An antibody Fv against phosphoenolpyruvate--glycerone phosphotransferase

The starting design is an antibody Fv that lies across two helical stretches and the neighbouring loops of its target, a phosphoenolpyruvate--glycerone phosphotransferase from Bacillota. Every structure and binding effect described here is a computed prediction, not a measurement.

Target: MVSILLVSHSTKIAEGTLELIKQMTQEKVRIEIAAGTTDGRLGTNACLIEEKIKEMWTEDGVLIFVDLGSAVMSAQMALEDLEEGVKNKVFIVDAPFIEGALIAAVEASIGKNIYEVKNAAEEAKNMNKI

Starting design: VH: EVQLLESGGRLVQPGGSLTLSCAASGFTPGLSFMSWLRQAPGKGLEWVSGIDQSGISKYYAASVKGRFTISRDNSKNTLYLQMNSLTADDTAVYYCAKLVLDVVTGRLEIYWGQGTLVTVSS VL: DIQMTQSPSTLSASVGDRVNITCRASQSILRHVAWYQQKPGKAPKFLMYKGKPSLTGVPSRFSGSGSGTEFTLTISSLQPDDFATYYCQHLAEAPHTFGQGTKVEIK

Co-folded model of the target and the binder:
């Protein structure tokens, strides 16, 4: 089953997003958080991201969602030395943080592969709220 | 060819203000993070401030937080440092640096400017 | 903040010597360390990150090793051009702090 990594500057934003998604997917999908600095400040930490990827990675792959701002650089730095087989199954998804992660969790929960889940999640950037 | 060029360093009195600029040229579009660093005469390197590609996420060393403001204008490829409430401890050569992820090789490259001197003295 | 501590502060060596410069992080930074060379009156030059040398060219005698909290820059056979001050920097999270520097001098 595809797993999801939430990367955020804020542990509160990531935890709230996780809570919402778990309710809607009946906790079937593995979702992890890499948020804040090691001393609990707002920010991102490339080490935390790298450790979470290694802990959660399976051949089904990992999709990474980032909040507003600079988390993409930290996530890319974490990916730099991953083995090719591992790295080819880890993607930073270009989607709104909450909507993209929710769509990804729903699609993963019904057994879609990483490419199907990623493509579905990316469609969130075209969704209108009004 | 890539270049970073700092400007705006000069002599200022304690309590004064100064804005530094760093013009970036020759870089291809991509993931980057820009920083201000400084080196006091005869001392080591100190990280001062950083800013992400979007200009939204800004970071400061404790020694400058609340006094310095980092910003960038992506339409001009220019990084700024607004320095307020200057003291003698802020006397240094200030460097601009750009961390660039090469999407083809997956390698991180770090570019430095040549620096601009700020002197805070009565 | 994560602190970086370099040792030694000054190192005297002869051309041809193997030189090791050590940097310690106050907590694990995995392999997220950068190394720089600085000559008097010049800006620092980026050498390597995570043990991978700069694409702008770094002599093969320079290598970086370590993971977790201890890192080493090694110069396998010191050359006249290598007498300089060397800095480590972590890139795990902001602030990206530097070590205090190691000056490599001719013996």
């Amino acid at each position: 089953m595809v797993s999801i990594l939430l990367v955020s500057h804020s542990t509160k934003i990531a935890e709230g997003t996780l809570e919402l998604i778990k309710q809607m997917t009946q906790e079937k999908v593995r979702i992890e958080i890499a948020a804040g600095t090691t001393d609990g400040r707002l920010g991102t930490n490339a080490c935390l991201i790298e450790e979470k990827i290694k802990e959660m990675w399976t051949e089904d792959g990992v999709l990474i969602f980032v909040d507003l701002g600079s988390a993409v650089m930290s996530a890319q730095m974490a990916l730099e030395d991953l083995e090719e087989g591992v790295k080819n199954k880890v993607f930073i998804v270009d989607a709104p943080f909450i909507e993209g992660a929710l769509i990804a969790a729903v699609e993963a929960s019904i057994g879609k592969n990483i490419y199907e889940v990623k493509n579905a999640a990316e469609e969130a950037k075209n969704m209108n709220k009004i | 060819e890539v270049q970073l060029l700092e400007s705006g360093g000069r002599l200022v009195q304690p309590g004064g203000s100064l804005t530094l600029s760093c013009a970036a040229s020759g870089f291809t579009p991509g993931l980057s993070f820009m920083s201000w660093l400084r080196q006091a005469p005869g001392k080591g390197l100190e990280w001062v401030s950083g800013i992400d590609q979007s200009g939204i996420s800004k970071y400061y060393a404790a020694s400058v937080k609340g006094r310095f403001t980092i910003s960038r204008d992506n339409s001009k490829n220019t990084l700024y440092l607004q320095m307020n409430s200057l003291t003698a401890d802020d006397t240094a050569v200030y460097y601009c640096a750009k961390l660039v992820l090469d999407v083809v090789t997956g390698r991180l490259e770090i570019y430095w400017g040549q620096g601009t001197l700020v002197t805070v003295s009565s | 903040d994560i602190q970086m501590t370099q040792s030694p502060s000054t190192l005297s060596a002869s051309v041809g010597d193997r030189v090791n410069i050590t940097c310690r992080a106050s907590q694990s930074i995995l392999r997220h360390v950068a190394w720089y060379q600085q000559k008097p009156g010049k800006a620092p030059k980026f050498l390597m990150y995570k043990g991978k040398p700069s694409l702008t060219g770094v002599p093969s005698r320079f290598s970086g090793s370590g993971s977790g909290t201890e890192f080493t820059l090694t110069i396998s056979s010191l050359q006249p051009d290598d007498f300089a001050t060397y800095y480590c920097q972590h890139l795990a999270e902001a602030p990206h702090t530097f070590g205090q520097g190691t000056k490599v001098e001719i013996k």

Numbering is sequential along each chain. The heavy chain covers the target helix bearing Ser70, Met73 and Gln76. Light-chain Leu30, His32 and Ala92 meet the helix bearing Ala46, Cys47 and Glu50, while light-chain Glu93 reaches the loop around Thr38 and Arg41. Each design is compared with the parent sequence, meaning the best one so far.

1. Should we expect heavy-chain V103P to boost binding? No, the prediction is essentially unchanged. Neither valine nor proline makes steady target contact at this CDR-H3 position. Heavy-chain Ser57 loses its hydrogen bond to target Ser70, at no evident cost.

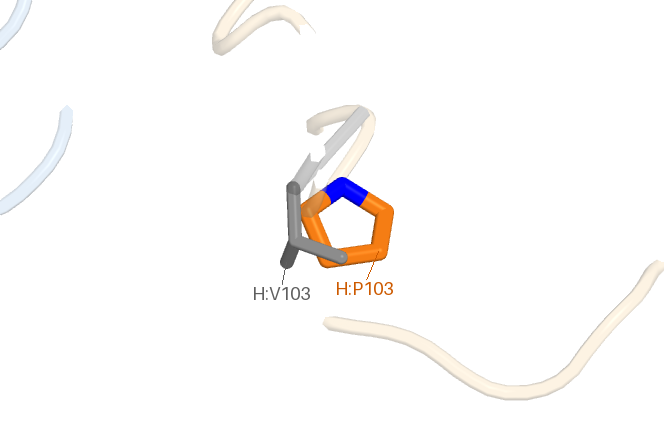
Heavy-chain V103P, with the old side chain gray and the new one orange; target residues, blue in these close-ups, are too distant to appear. These views use one predicted model apiece and draw its polar contacts as dashes; the text counts only contacts that most of the models share.

2. Does heavy-chain G106K increase binding, decrease it or leave it unchanged? Predicted binding is unchanged. A lysine in CDR-H3 could in principle pair with target Glu80, but like the glycine it only grazes that residue.

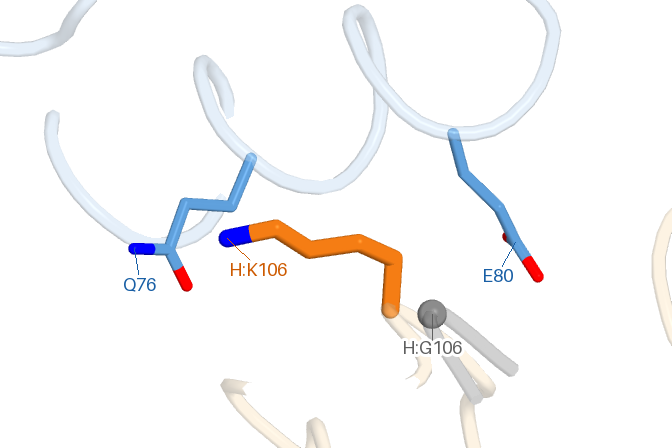
Heavy-chain G106K with target Gln76 and Glu80.

3. Would we regret ordering light-chain A92V? No, it improves predicted binding. This CDR-L3 residue keeps its backbone hydrogen bond to target Ala46 and now also packs against Cys47. The added nonpolar contact probably outweighs the packing lost by light-chain His32 on Ala46 and Glu93 on Asn45. Val92 enters the parent sequence.

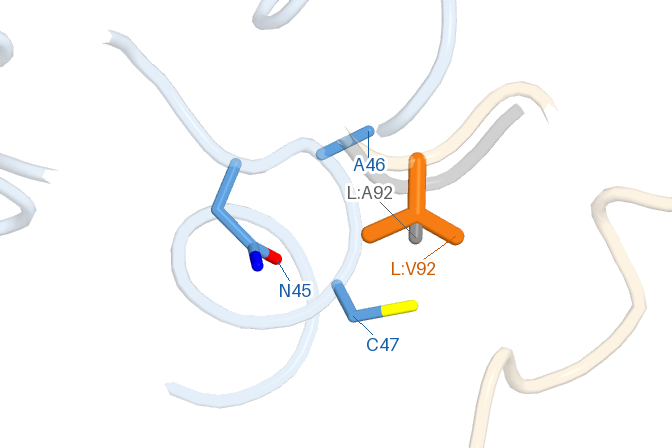
Light-chain A92V with target Asn45, Ala46 and Cys47.

4. If we try heavy-chain V103T with light-chain L30Y/K52R, what should we anticipate? Essentially no change in predicted binding. Heavy-chain residue 103, which in this parent rests on target Gln76, does so as threonine too. Light-chain Tyr30 covers Cys47 and Glu50 as leucine does, and neither lysine nor arginine at 52 holds a steady contact.

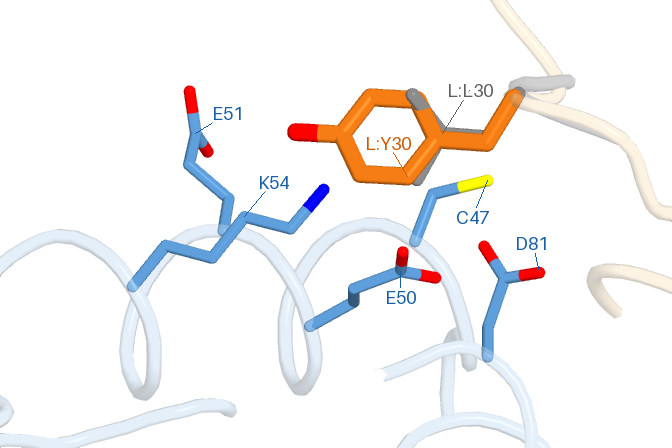
Light-chain L30Y with target Cys47, Glu50 and Glu51.

5. Does the light-chain E93Q variant show enhanced affinity over the parent sequence? No, its computed affinity is comparable. Glutamine keeps the hydrogen bonds to target Thr38 and Asn45. It gives up the salt bridge with Arg41 but also removes a negative charge near Asp39, and those effects may cancel.

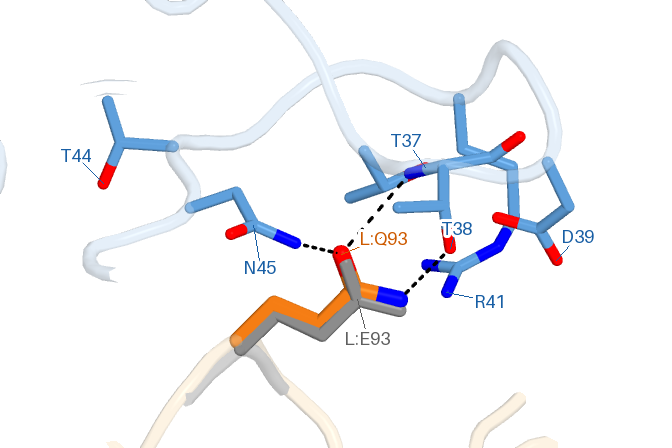
Light-chain E93Q with target Thr38, Asp39, Arg41 and Asn45.

6. Should we expect light-chain H32Y to boost binding? Yes, a boost is predicted. In CDR-L1, histidine hydrogen-bonds to target Glu50 and lies against Met77 and Asp81. Tyrosine keeps the Glu50 bond and the Met77 contact, trading Asp81 for Ala46 and Cys47. Its larger ring seems to span the two helices better, and light-chain Lys50 also gains a hydrogen bond to the Met77 backbone. Tyr32 is carried forward.

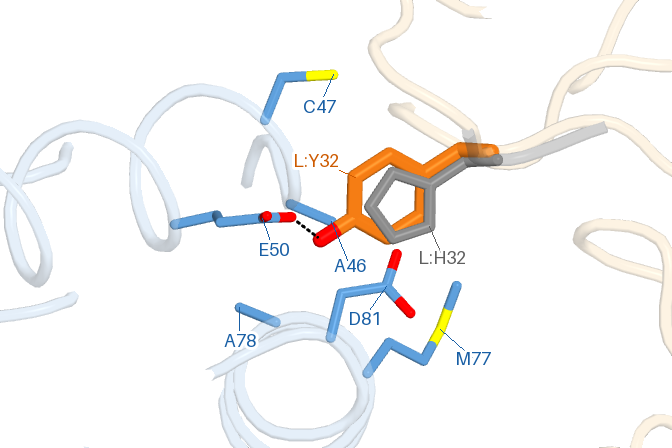
Light-chain H32Y with target Ala46, Cys47, Glu50, Met77 and Asp81.

7. Does binding rise, fall or hold with light-chain L30V? It is predicted to fall. Leucine reaches both target Cys47 and Glu50, whereas the shorter valine reaches only Cys47. Light-chain Glu93 also stops packing on Thr38. Since tyrosine was tolerated at position 30 alongside other mutations, reach may matter more than exact shape.

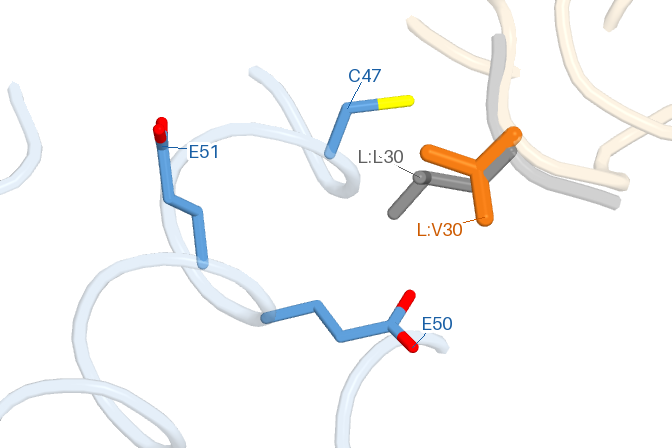
Light-chain L30V with target Cys47, Glu50 and Glu51.

8. Would we regret ordering heavy-chain D52Q with light-chain I29F/Y49V? Probably, as predicted binding gets far worse. In CDR-H2, Gln52 keeps the hydrogen bond to the target's Ser70 backbone but loses the packing on Gly69, and heavy-chain Tyr59 loses its Ser70 bond and His9 packing. Light-chain Phe29 remains marginal, and Val49 loses tyrosine's faint contact with Met77 and Glu80. New CDR-H3 packing on Met73 and Met77 does not compensate, and we cannot blame any single mutation.

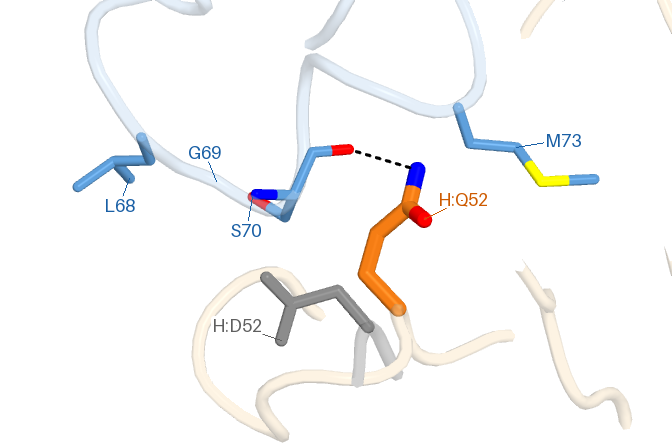
Heavy-chain D52Q with target Gly69, Ser70 and Met73.

9. What should we anticipate from heavy-chain R107L with light-chain L30Y/L91N? Essentially the same predicted binding. Heavy-chain residue 107 makes no steady contact either way, and light-chain residue 91 still only brushes target Met77. Light-chain Tyr30 extends to Glu51 and CDR-H3 gains packing on the target methionines, but light-chain Lys50 loses contacts with Met77, Glu80 and Asp81. Gains and losses may balance.

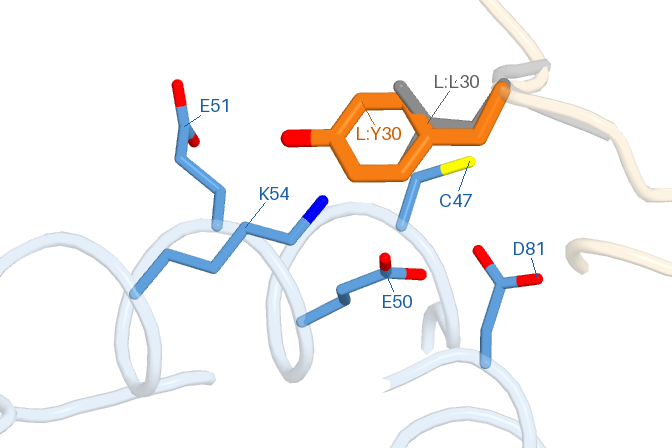
Light-chain L30Y with target Cys47, Glu50, Glu51 and Lys54.

10. Does light-chain Y32N/V92F/A94Q enhance affinity? No, predicted affinity is greatly diminished, and the complex cannot be modelled with confidence. In the parent sequence, Tyr32 and Val92 both sit against target Ala46 and Cys47, while the Ala94 backbone bonds to Arg41. Shrinking one residue and enlarging its neighbour could spoil that fit, but without reliable new contacts this is conjecture.

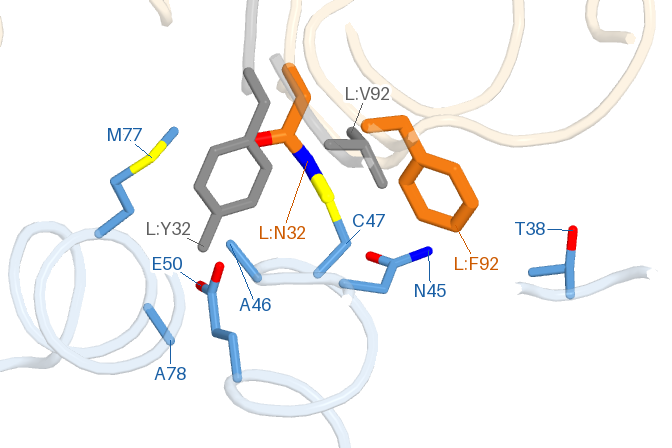
Light-chain V92F and Y32N with target Ala46, Cys47, Glu50 and Met77.

11. Should we expect a boost from light-chain Y49M? No, expect a decline. This framework tyrosine only skims target Met77 and Glu80, and methionine makes no steady contact. Light-chain Lys52 switches from Glu80 to Asp81, and heavy-chain Val103 leaves Gln76. The direct contacts explain little, so the ring may help by positioning the surrounding loops.

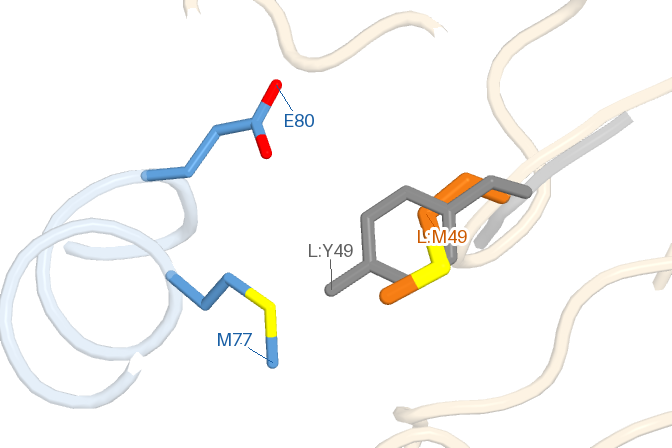
Light-chain Y49M with target Met77 and Glu80.

12. Is binding increased, decreased or unchanged by heavy-chain F33L with light-chain V33I/A94Y? Increased, the prediction says. In CDR-H1, phenylalanine hardly reaches target Met73, whereas leucine settles against both Ser70 and Met73. Heavy-chain Leu99 joins it on Met73, although Asp52 loses its bond to the Ser70 backbone. Light-chain Ile33 has no steady contact, and Tyr94 keeps the backbone bond to Arg41. Closer packing around Met73 is a plausible cause, but no mutation is isolated. All three enter the parent sequence.

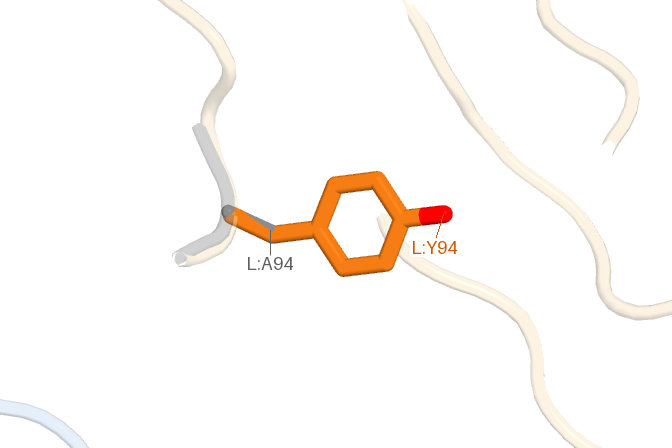
Light-chain A94Y, with no target residue near enough to be drawn.

13. Would we regret ordering heavy-chain L33F with light-chain Y32H/V92A? Very likely, since predicted binding drops sharply. With these starting residues restored, light-chain positions 32 and 92 both lose target Cys47, although their hydrogen bonds survive. Heavy-chain Phe33 touches Met73 but not Ser70, and Leu99 leaves Met73. Together these losses suggest that the hydrogen bonds need close packing around them.

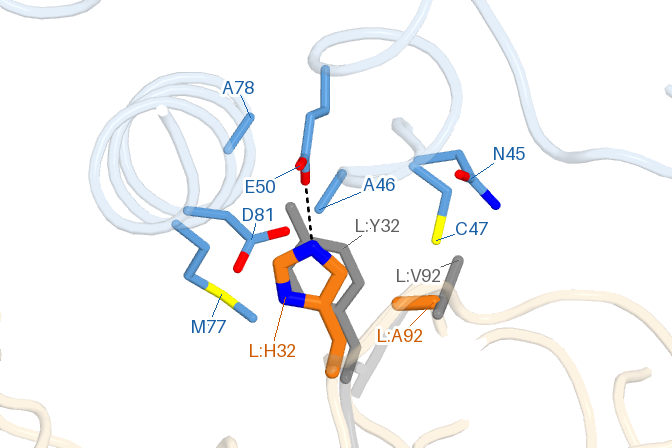
Light-chain Y32H and V92A with target Ala46, Cys47, Glu50 and Met77.

14. What should we anticipate if we try light-chain Y32I? A decline in predicted binding. Isoleucine retains only target Ala46, losing Cys47, Met77 and the hydrogen bond to Glu50. Light-chain Leu91 picks up Met77, but Lys50 stops packing on Asp81. Hydrophobicity alone apparently cannot replace a broad ring with a polar tip.

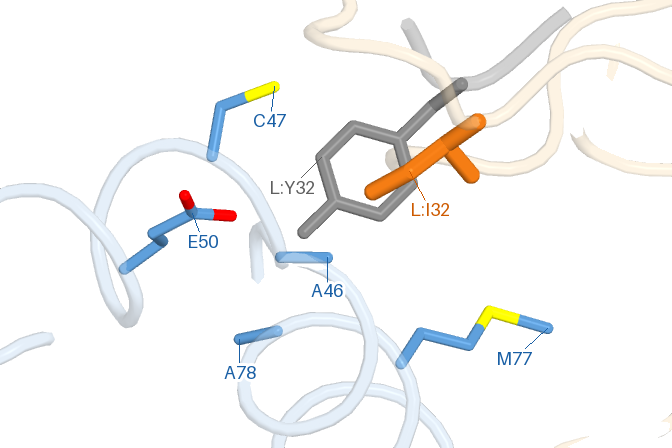
Light-chain Y32I with target Ala46, Cys47, Glu50 and Met77.

15. Does light-chain K52R give enhanced affinity? No, modelled affinity is comparable. In this parent the CDR-L2 lysine forms a salt bridge with target Glu80. Arginine keeps it, packs against that residue and reaches Asp81 too. Such pairs may add little because water competes for the charges.

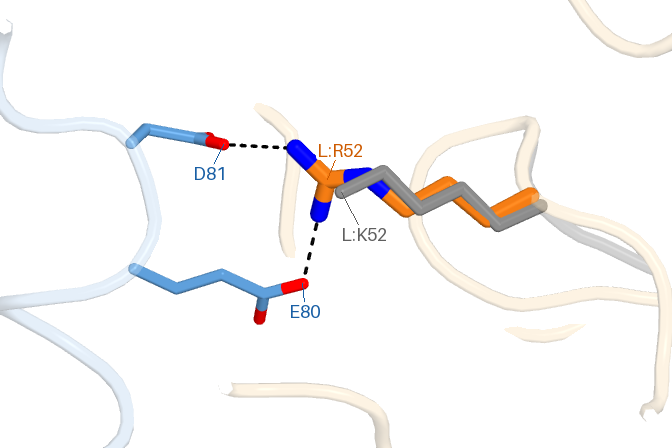
Light-chain K52R with target Glu80 and Asp81.

16. Should we expect light-chain R31K to boost binding? No, expect no change. The CDR-L1 arginine forms a salt bridge with target Asp81, which lysine scarcely reaches. That bridge appears dispensable, perhaps because light-chain Lys50 already pairs with Asp81.

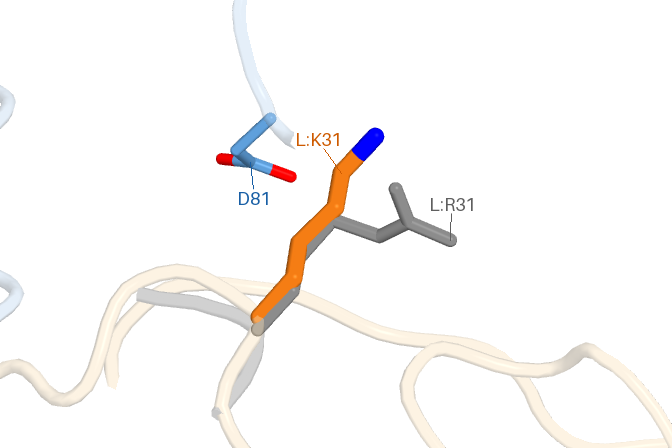
Light-chain R31K with target Asp81.

The best design overall is design 12, carrying heavy-chain F33L and light-chain H32Y/V33I/A92V/A94Y. Its interface is modelled with confidence, and it is predicted to bind far better than the starting design.

Final design: VH: EVQLLESGGRLVQPGGSLTLSCAASGFTPGLSLMSWLRQAPGKGLEWVSGIDQSGISKYYAASVKGRFTISRDNSKNTLYLQMNSLTADDTAVYYCAKLVLDVVTGRLEIYWGQGTLVTVSS VL: DIQMTQSPSTLSASVGDRVNITCRASQSILRYIAWYQQKPGKAPKFLMYKGKPSLTGVPSRFSGSGSGTEFTLTISSLQPDDFATYYCQHLVEYPHTFGQGTKVEIK

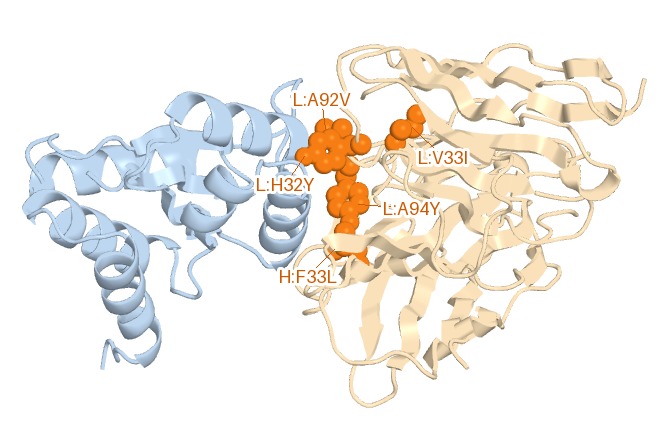
The final complex, with the target pale blue, the binder pale orange and side chains that differ from the start as orange spheres.

What, then, does this target want? The predictions most clearly favor close packing around its Ala46 and Cys47. On the light chain, that means valine at 92, a residue at 30 long enough to reach Glu50, and tyrosine at 32 to span across to Met77 while hydrogen-bonding to Glu50. On the heavy chain, the favored design gathers Leu31, Leu33, Leu99 and Leu101 around target Met73, with Asp52 and Tyr59 at Ser70, though their separate contributions are untested.

At the polar margins, light-chain 93 can be glutamate or glutamine, both of which bond to target Thr38 and Asn45. Light-chain Lys50 and Lys52 complement the acidic Glu80 and Asp81, but an extra salt bridge there brings no predicted gain. The predictions argue against shortening light-chain 30 or 32, replacing light-chain Tyr49 despite its faint contact, and remodelling light-chain 32, 92 and 94 all at once.